The target was a bacterial NADP oxidoreductase with this sequence: MVIDTNNYYPGRDGEFADLEAGVATSSELLQRHLPRSRVVKAFNNIYFRHLATLSRPAGAADRTTLPIAGDDSAAKTAAAQLISALGYDTIDIGALADSWRTQPDTPVYGNPYAAAQPFWDHEGAPADAAEIRKAVEAAER

The starting design was a 63-residue minibinder: MQKVTFFFDKFGKLLRIEVENPDGLSPEILEKARQAEADFREKLLNGEVDGDGPPTIPTVPVN

Backbone model:
Amino acid sequence: MVIDTNNYYPGRDGEFADLEAGVATSSELLQRHLPRSRVVKAFNNIYFRHLATLSRPAGAADRTTLPIAGDDSAAKTAAAQLISALGYDTIDIGALADSWRTQPDTPVYGNPYAAAQPFWDHEGAPADAAEIRKAVEAAER
Amino acid sequence: MQKVTFFFDKFGKLLRIEVENPDGLSPEILEKARQAEADFREKLLNGEVDGDGPPTIPTVPVN
Repeated sequence: MVIDTNNYYPGRDGEFADLEAGVATSSELLQRHLPRSRVVKAFNNIYFRHLATLSRPAGAADRTTLPIAGDDSAAKTAAAQLISALGYDTIDIGALADSWRTQPDTPVYGNPYAAAQPFWDHEGAPADAAEIRKAVEAAER
Repeated sequence: MQKVTFFFDKFGKLLRIEVENPDGLSPEILEKARQAEADFREKLLNGEVDGDGPPTIPTVPVN
């Protein structure tokens, strides 16, 4: 299993026609290059400084939720177990094709985990499953 | 054998996680993974960062 934590930025990475057209996600492209691995998208939508400060024990009232996406259900179960050990809850948002809902400039990207905007200039803030599900569902192409 | 490997860049950004034999991760492997992530992150913050970050990374922060 490989947990893909990365984002596609066309200014940084160069333009990929399938990604620009919205006919593939970056994690789908990674899965094509790793045919013997099960890819799970996770961690791409939280600023690394907030990821370092928001970890909480299981059952904590202020535990933060991270979205996960993948094509293999057993792989997503394993990813959720590992992410819980790291101090985060998860929600399953679907297949790698659905992982565009967590990409840069979507409602769940960065902003829900920060006390204020822009998220890179402010302290982390906990975000629960209901808040994160709403932000994921609000994403538009 | 189960194995969890974390990949970080020099700025402490998580690049990926690789998990060998991921089905039914034992409590012992999960605790070792938690401790390894915590230990690496502490060492990185204590002096393995270039300070100002890479000049060619986009201004929008990423994980």

The site combined a target strand with neighbouring loops and helices. The binder's second strand paired with that strand, with backbone hydrogen bonds from binder Ile17 and Val19 to target Ile3 and Met1. The binder's first strand and first helix covered a largely nonpolar surface that included target Ala52, Leu82, Ala85 and Leu86, while its tail reached target Tyr9, Asn44 and Tyr109.

None of these binders was made or assayed, so every structure and binding effect is a prediction. Each trial applied its mutations to the best design so far and was compared with it.

## Trial 1: F11K/V19W/N63V

Binder Phe11 grazed target Phe48, Val19 paired with target Met1, and Asn63 rested on target Asn44. Changing all three gave a large predicted loss. The variant could not be placed reliably on the target, so there were no new contacts to interpret and no single mutation could be blamed.

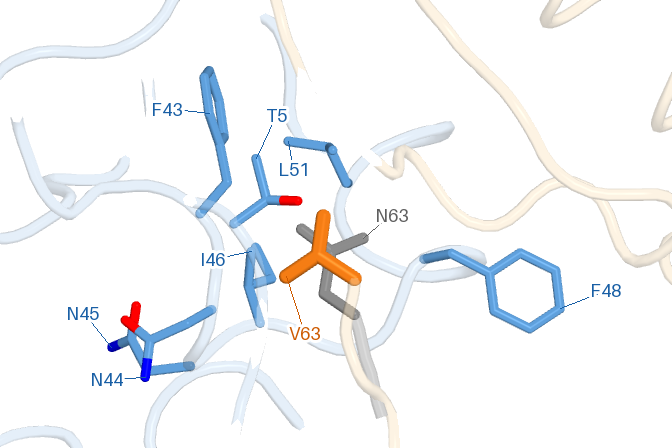
N63V is shown with the old side chain in gray, the new one in orange, and target residues including Phe43, Asn44 and Phe48 in blue. The close-ups each come from a single predicted structure, whose polar contacts are dashed; the text goes by what most predictions agree on, which may be fewer bonds.

## Trial 2: E37F

Glu37, on the binder's first helix, lay against target Leu86. With phenylalanine there, the modelled interface improved, and E37F was carried forward. The ring touched target Leu51 as well as Leu86. A carboxylate gives up favorable contact with water when it sits among leucines, so a nonpolar side chain probably suited this patch better.

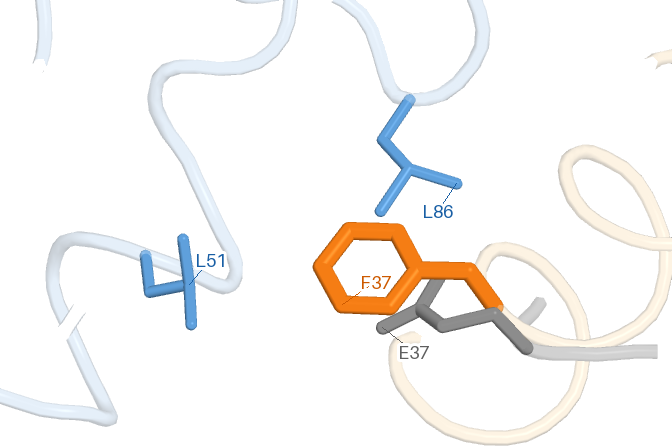
E37F is shown beside target Leu51 and Leu86.

## Trial 3: I17L/L30H/N63M

Binder Ile17 contacted target Ile3 and Phe43, Leu30 covered target Leu82 and Ala85, and Asn63 hydrogen-bonded to target Asn7 and Asn44. The triple mutant was expected to be a much weaker binder.

Leu17 kept the backbone pairing but lost target Phe43, His30 lost target Leu82, and Met63 only brushed target Tyr9. A new contact between binder Leu44 and target Arg49 did not compensate. Poorer nonpolar packing and the missing hydrogen bonds may both have contributed.

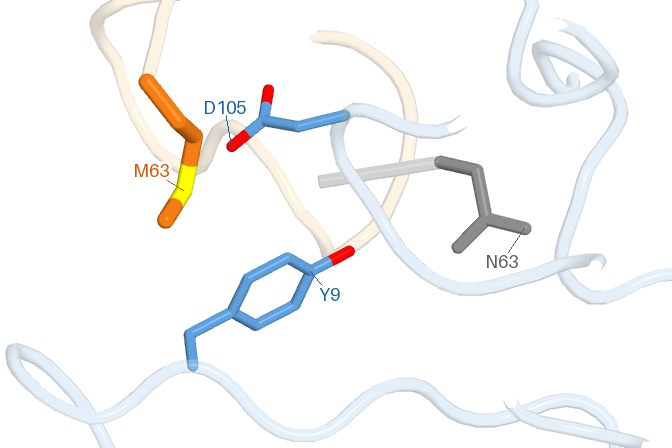
N63M is shown near target Tyr9 and Asp105, with the old binder overlaid on the new pose.

## Trial 4: F37Y

Binder Phe37 sat against target Leu51 and Leu86. Adding a hydroxyl to its ring left predicted binding about the same, and phenylalanine stayed. Tyr37 touched both leucines, although binder Arg41 lost a hydrogen bond to the backbone of target Ala52. The two rings apparently did much the same job.

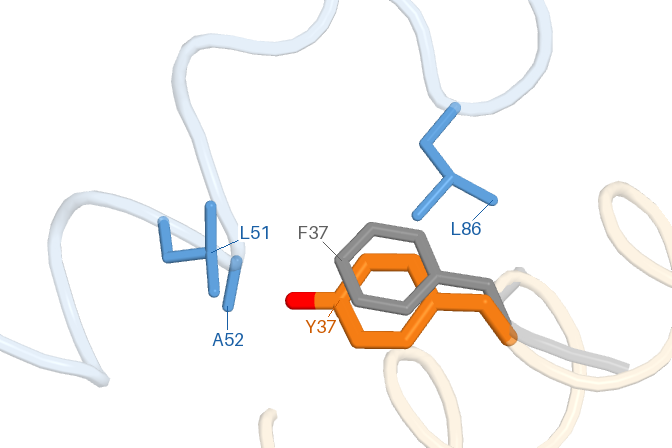
F37Y is shown with target Leu51, Ala52 and Leu86.

## Trial 5: L14K

Leu14, in a binder loop, nestled against target Thr5 and Phe43 and made a backbone hydrogen bond to Thr5. Lysine was expected to hurt badly.

Lys14 lay against target Asn6 instead, close to the positive charge of target Arg12. The binder shifted, and its Val4, Phe6 and Leu15 lost contacts with target Leu82, Leu86 and Asn6, respectively. The likely cause was the removal of a nonpolar anchor, made worse by charge repulsion.

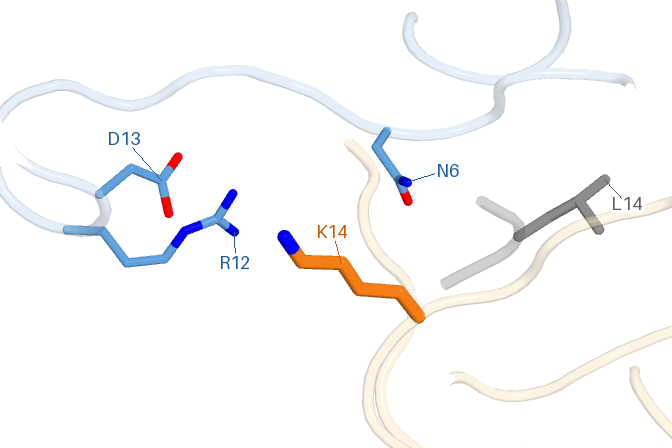
L14K is shown near target Asn6, Arg12 and Asp13, with the old binder superimposed on the new pose.

## Trial 6: F8Y/L44F/D50T

Leu44, on the binder's first helix, touched target Phe48, while binder Phe8 and Asp50 had no lasting contact with the target. The combination brought a predicted gain and became the best design so far.

Phe44 spread across target Phe48, Arg49 and Ala52, and Tyr8 and Thr50 remained out of steady contact. The broader ring offered one plausible explanation, but the mutations arrived together and none could be credited alone.

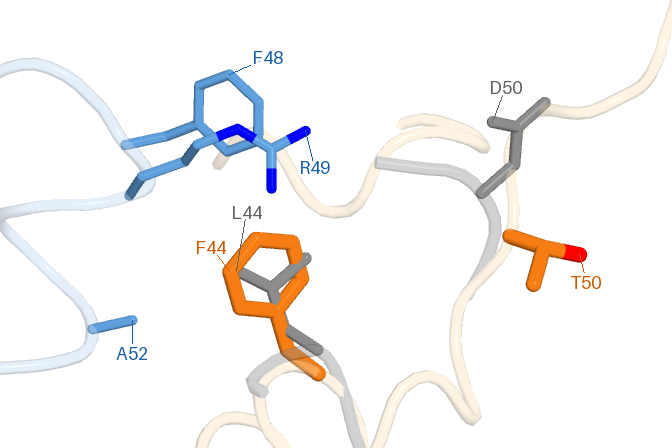
L44F/D50T is shown with target Phe48, Arg49 and Ala52.

## Trial 7: F11Y

Binder Phe11, in a loop, made only glancing contact with target Phe48. Tyrosine was expected neither to help nor to hurt, and it was not adopted. Its contact was equally faint, which suggested that the added hydroxyl had found no partner.

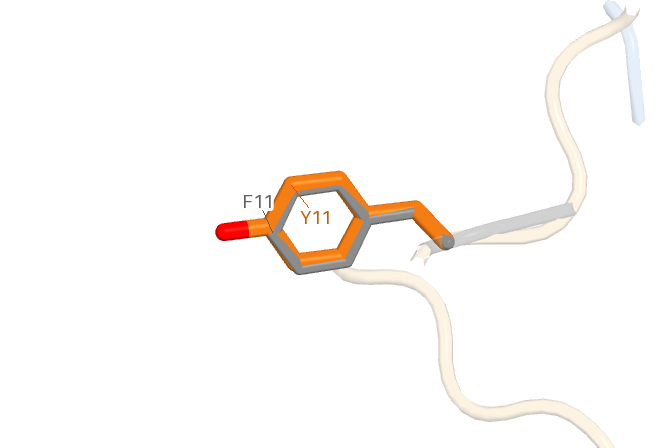
F11Y is shown with no target residue near enough to draw.

## Trial 8: F37R

Arginine replaced the binder ring that covered target Leu51 and Leu86. The modelled interface deteriorated sharply. Arg37 kept only the Leu86 contact, and binder Leu45 came away from target Ala52. Taken with the original glutamate, this suggested that the leucine patch disfavored a charge of either sign.

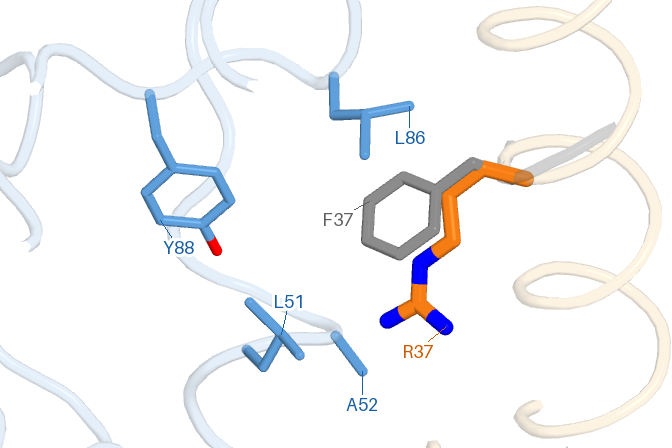
F37R is shown among target Leu51, Ala52, Leu86 and Tyr88.

## Trial 9: R16I/F37L/P61V

Binder Arg16 lightly touched target Val2, Ile3 and Thr5, Phe37 lay on target Leu51 and Leu86, and Pro61 skimmed target Tyr9. The result was a large predicted loss.

Ile16 met target Val2 and made a backbone hydrogen bond to target Thr5, but Leu37 reached only target Leu86 and Val61 had no stable contact. The binder also moved, separating its Val4 and Leu45 from target Leu82 and Ala52. That shift may have outweighed the new strand contacts, though which mutation caused it was unclear.

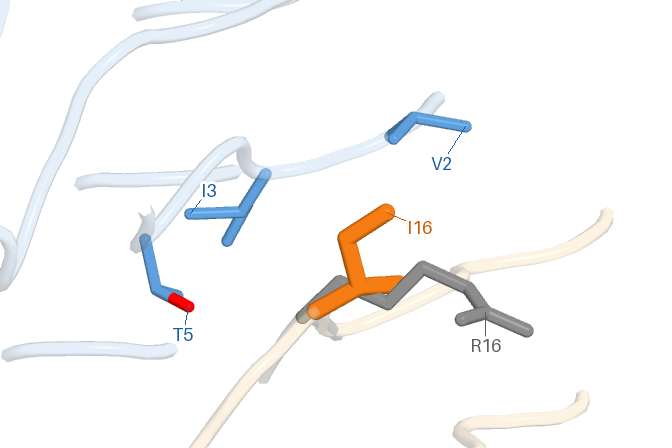
R16I is shown alongside target Val2, Ile3 and Thr5.

## Trial 10: K13M

Binder Lys13 leaned on target Phe48, with its positive charge near that of target Arg12. The methionine variant was expected to be a weaker binder. Met13 kept the Phe48 contact and removed the apparent repulsion, yet the binder changed position. The local contacts did not explain the loss, a reminder that relieving a close pair of like charges does not always pay.

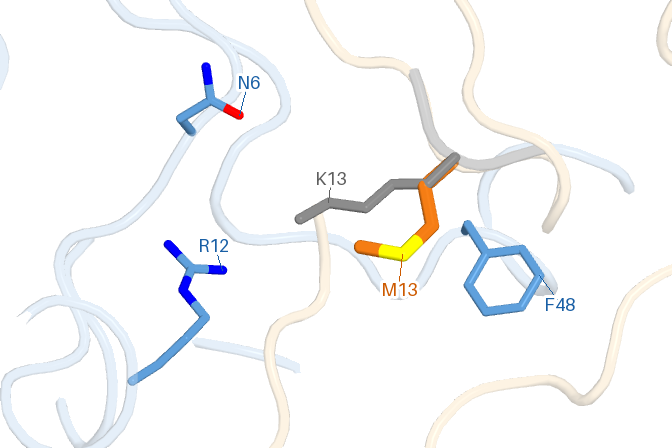
K13M is shown with target Asn6, Arg12 and Phe48.

## Trial 11: P58I

Pro58, in the binder's third strand, had no persistent contact with the target. Isoleucine was expected to help, and P58I joined the best design so far.

Ile58 made no steady contact either, although binder Leu25 now touched target Ala78. Proline lacks a backbone NH and fits poorly in many strands, whereas isoleucine favors them. The benefit may therefore have come indirectly, through the binder's own fold.

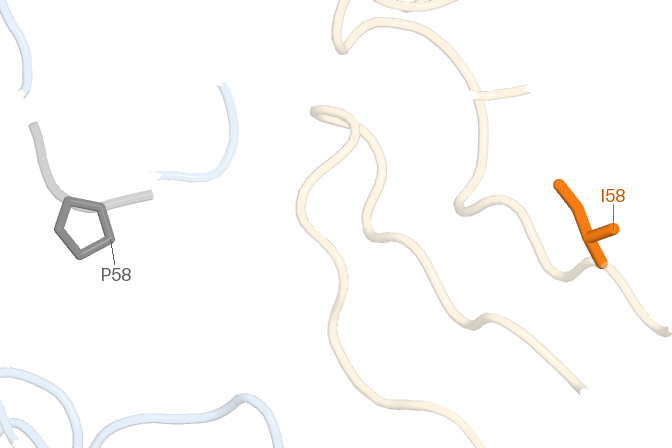
P58I is shown with the old binder overlaid on the new pose and no target residue close enough to draw.

## Trial 12: F11Y

This mutation was repeated on the design carrying Ile58, where binder Phe11 still only brushed target Phe48. Predicted binding again hardly changed, and Phe11 was retained. Tyr11 made the same marginal contact, as might be expected at the rim of an interface.

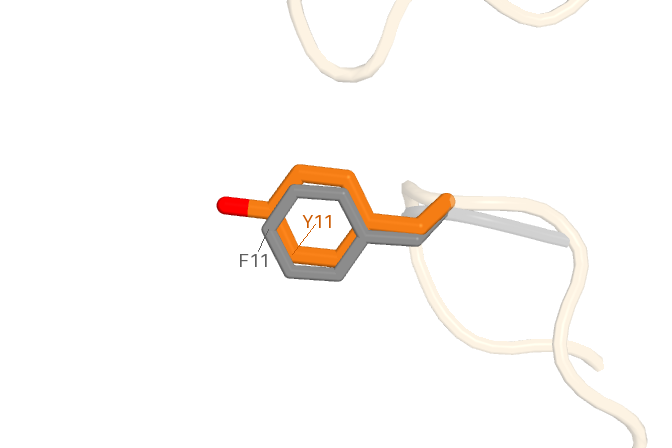
F11Y is shown without target residues, as none lay close enough.

## Trial 13: K13R/R41E/F44Y

Binder Lys13 lay on target Phe48 near target Arg12, Arg41 touched target Ala52, and Phe44 covered target Phe48, Arg49 and Ala52. The modelled interface was about as good as before, and the mutations were set aside.

All three new side chains preserved that packing, and Glu41 and Tyr44 added hydrogen bonds to target Ser55 and Arg49, respectively. Binder Leu25 lost target Ala78. Surface hydrogen bonds compete with water, which may be why the additions brought no net gain.

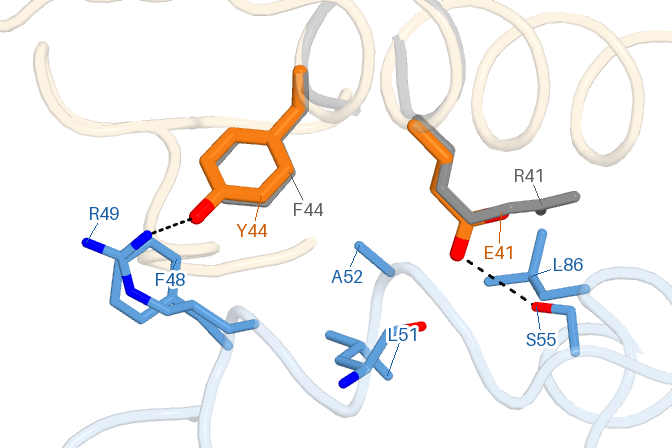
R41E/F44Y is shown with target residues including Phe48, Arg49, Ala52 and Ser55.

## Trial 14: L45I

Leu45, on the binder's first helix, rested on target Ala52. Its isomer produced no clear predicted gain or loss, so leucine stayed. Ile45 only grazed target Ala52 and Thr53, suggesting that close packing at this position mattered little.

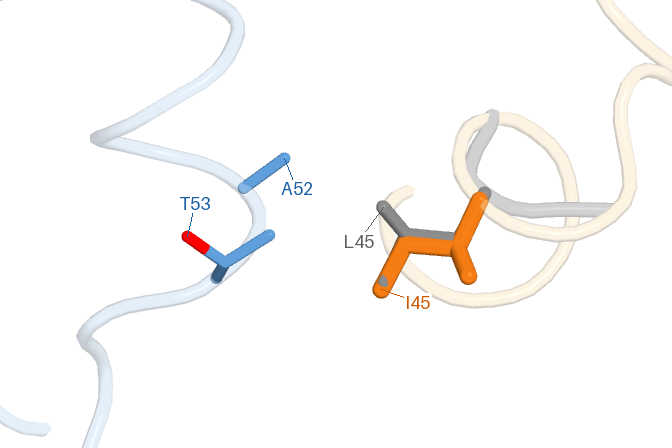
L45I is shown next to target Ala52 and Thr53.

## Trial 15: D23L

Asp23, in a binder loop, formed a salt bridge with target Arg38. The leucine variant was expected to bind about equally well and was not kept. Leu23 traded the bridge for contact with target Ala74, while binder Leu25 lost target Ala78. Either the bridge contributed little or the new packing made up for it.

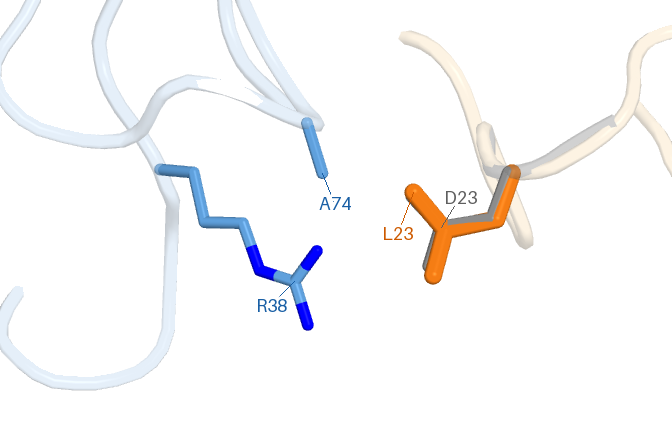
D23L is shown with target Arg38 and Ala74.

## Trial 16: D23E/F44L/P61E

Binder Asp23 paired with target Arg38, Phe44 spanned target Phe48, Arg49 and Ala52, and Pro61 had no regular partner. Predicted binding was essentially unchanged, and the best design so far stood.

Glu23 kept the salt bridge, Glu61 made no steady contact, and Leu44 touched only target Phe48. Binder Leu14 also lost target Leu51. Unless the other mutations compensated, the ring at position 44 was dispensable, which cautioned against crediting it with the gain in trial 6.

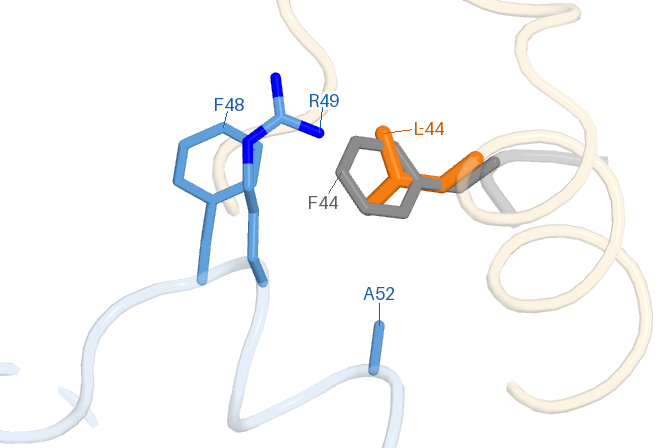
F44L is shown against target Phe48, Arg49 and Ala52.

## Trial 17: F37V

The much smaller valine replaced binder Phe37 over target Leu51 and Leu86. The modelled interface held about level, and Phe37 remained.

Val37 touched only Leu86, and binder Leu14 lost target Leu51 too. In exchange, binder Ile17 and Leu30 gained target Leu82 and Gln81, and binder Arg41 hydrogen-bonded to the backbone of target Leu86. These adjustments may have offset the smaller side chain, suggesting that nonpolar character mattered more here than an aromatic ring.

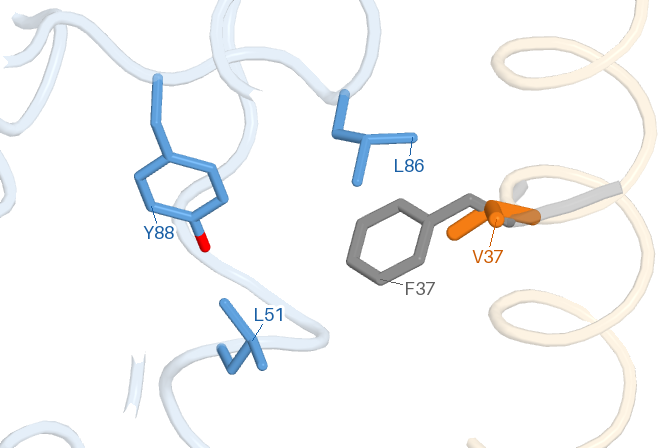
F37V is shown near target Leu51, Leu86 and Tyr88.

## The final design

The best design overall came from trial 11 and carried F8Y/E37F/L44F/D50T/P58I. It was expected to be a much stronger binder than the starting design, and its interface was modelled with confidence.

Its sequence was: MQKVTFFYDKFGKLLRIEVENPDGLSPEILEKARQAFADFREKFLNGEVTGDGPPTIITVPVN

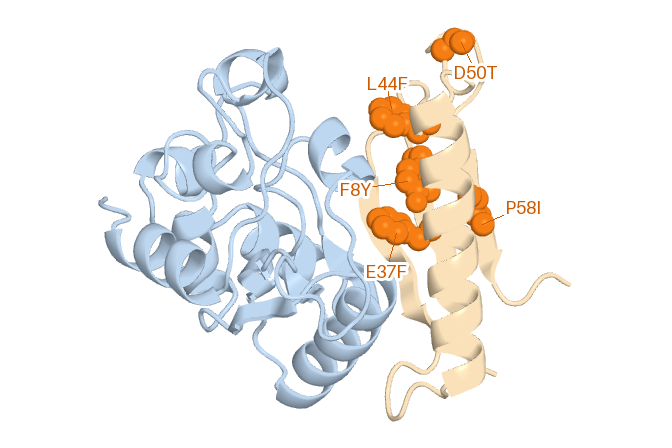
The final complex is shown with the target in pale blue, the binder in pale orange, and the side chains changed from the start as orange spheres.

## What the predictions favored

The predictions favored a binder that paired a strand with target Met1 and Ile3 and laid nonpolar side chains on the surface beside them. Binder Ile17 and Val19 supplied the pairing, and Leu14 and Ile17 covered target Phe43. Binder Val4, Phe6 and Leu30 covered target Leu82, Ala85 and Leu86. Lysine at position 14 was strongly disfavored, as were the combinations that altered Ile17 and Leu30 or Val19, although those effects were not isolated.

Binder position 37, facing target Leu51 and Leu86, called for an uncharged, largely hydrophobic side chain. Phenylalanine, tyrosine and valine fared alike, glutamate was worse and arginine much worse. Leucine appeared only in a losing combination and could not be judged alone. At binder position 13, lysine was preferred to methionine, and arginine was tolerated alongside other mutations.

Binder position 44 accommodated leucine or an aromatic ring against target Phe48, and the changes tried at positions 23 and 45 made little predicted difference. Away from the interface, isoleucine was favored over proline in the binder's third strand. Overall, the predictions favored preserving the strand pairing and keeping charge off the nonpolar anchors at binder positions 14 and 37.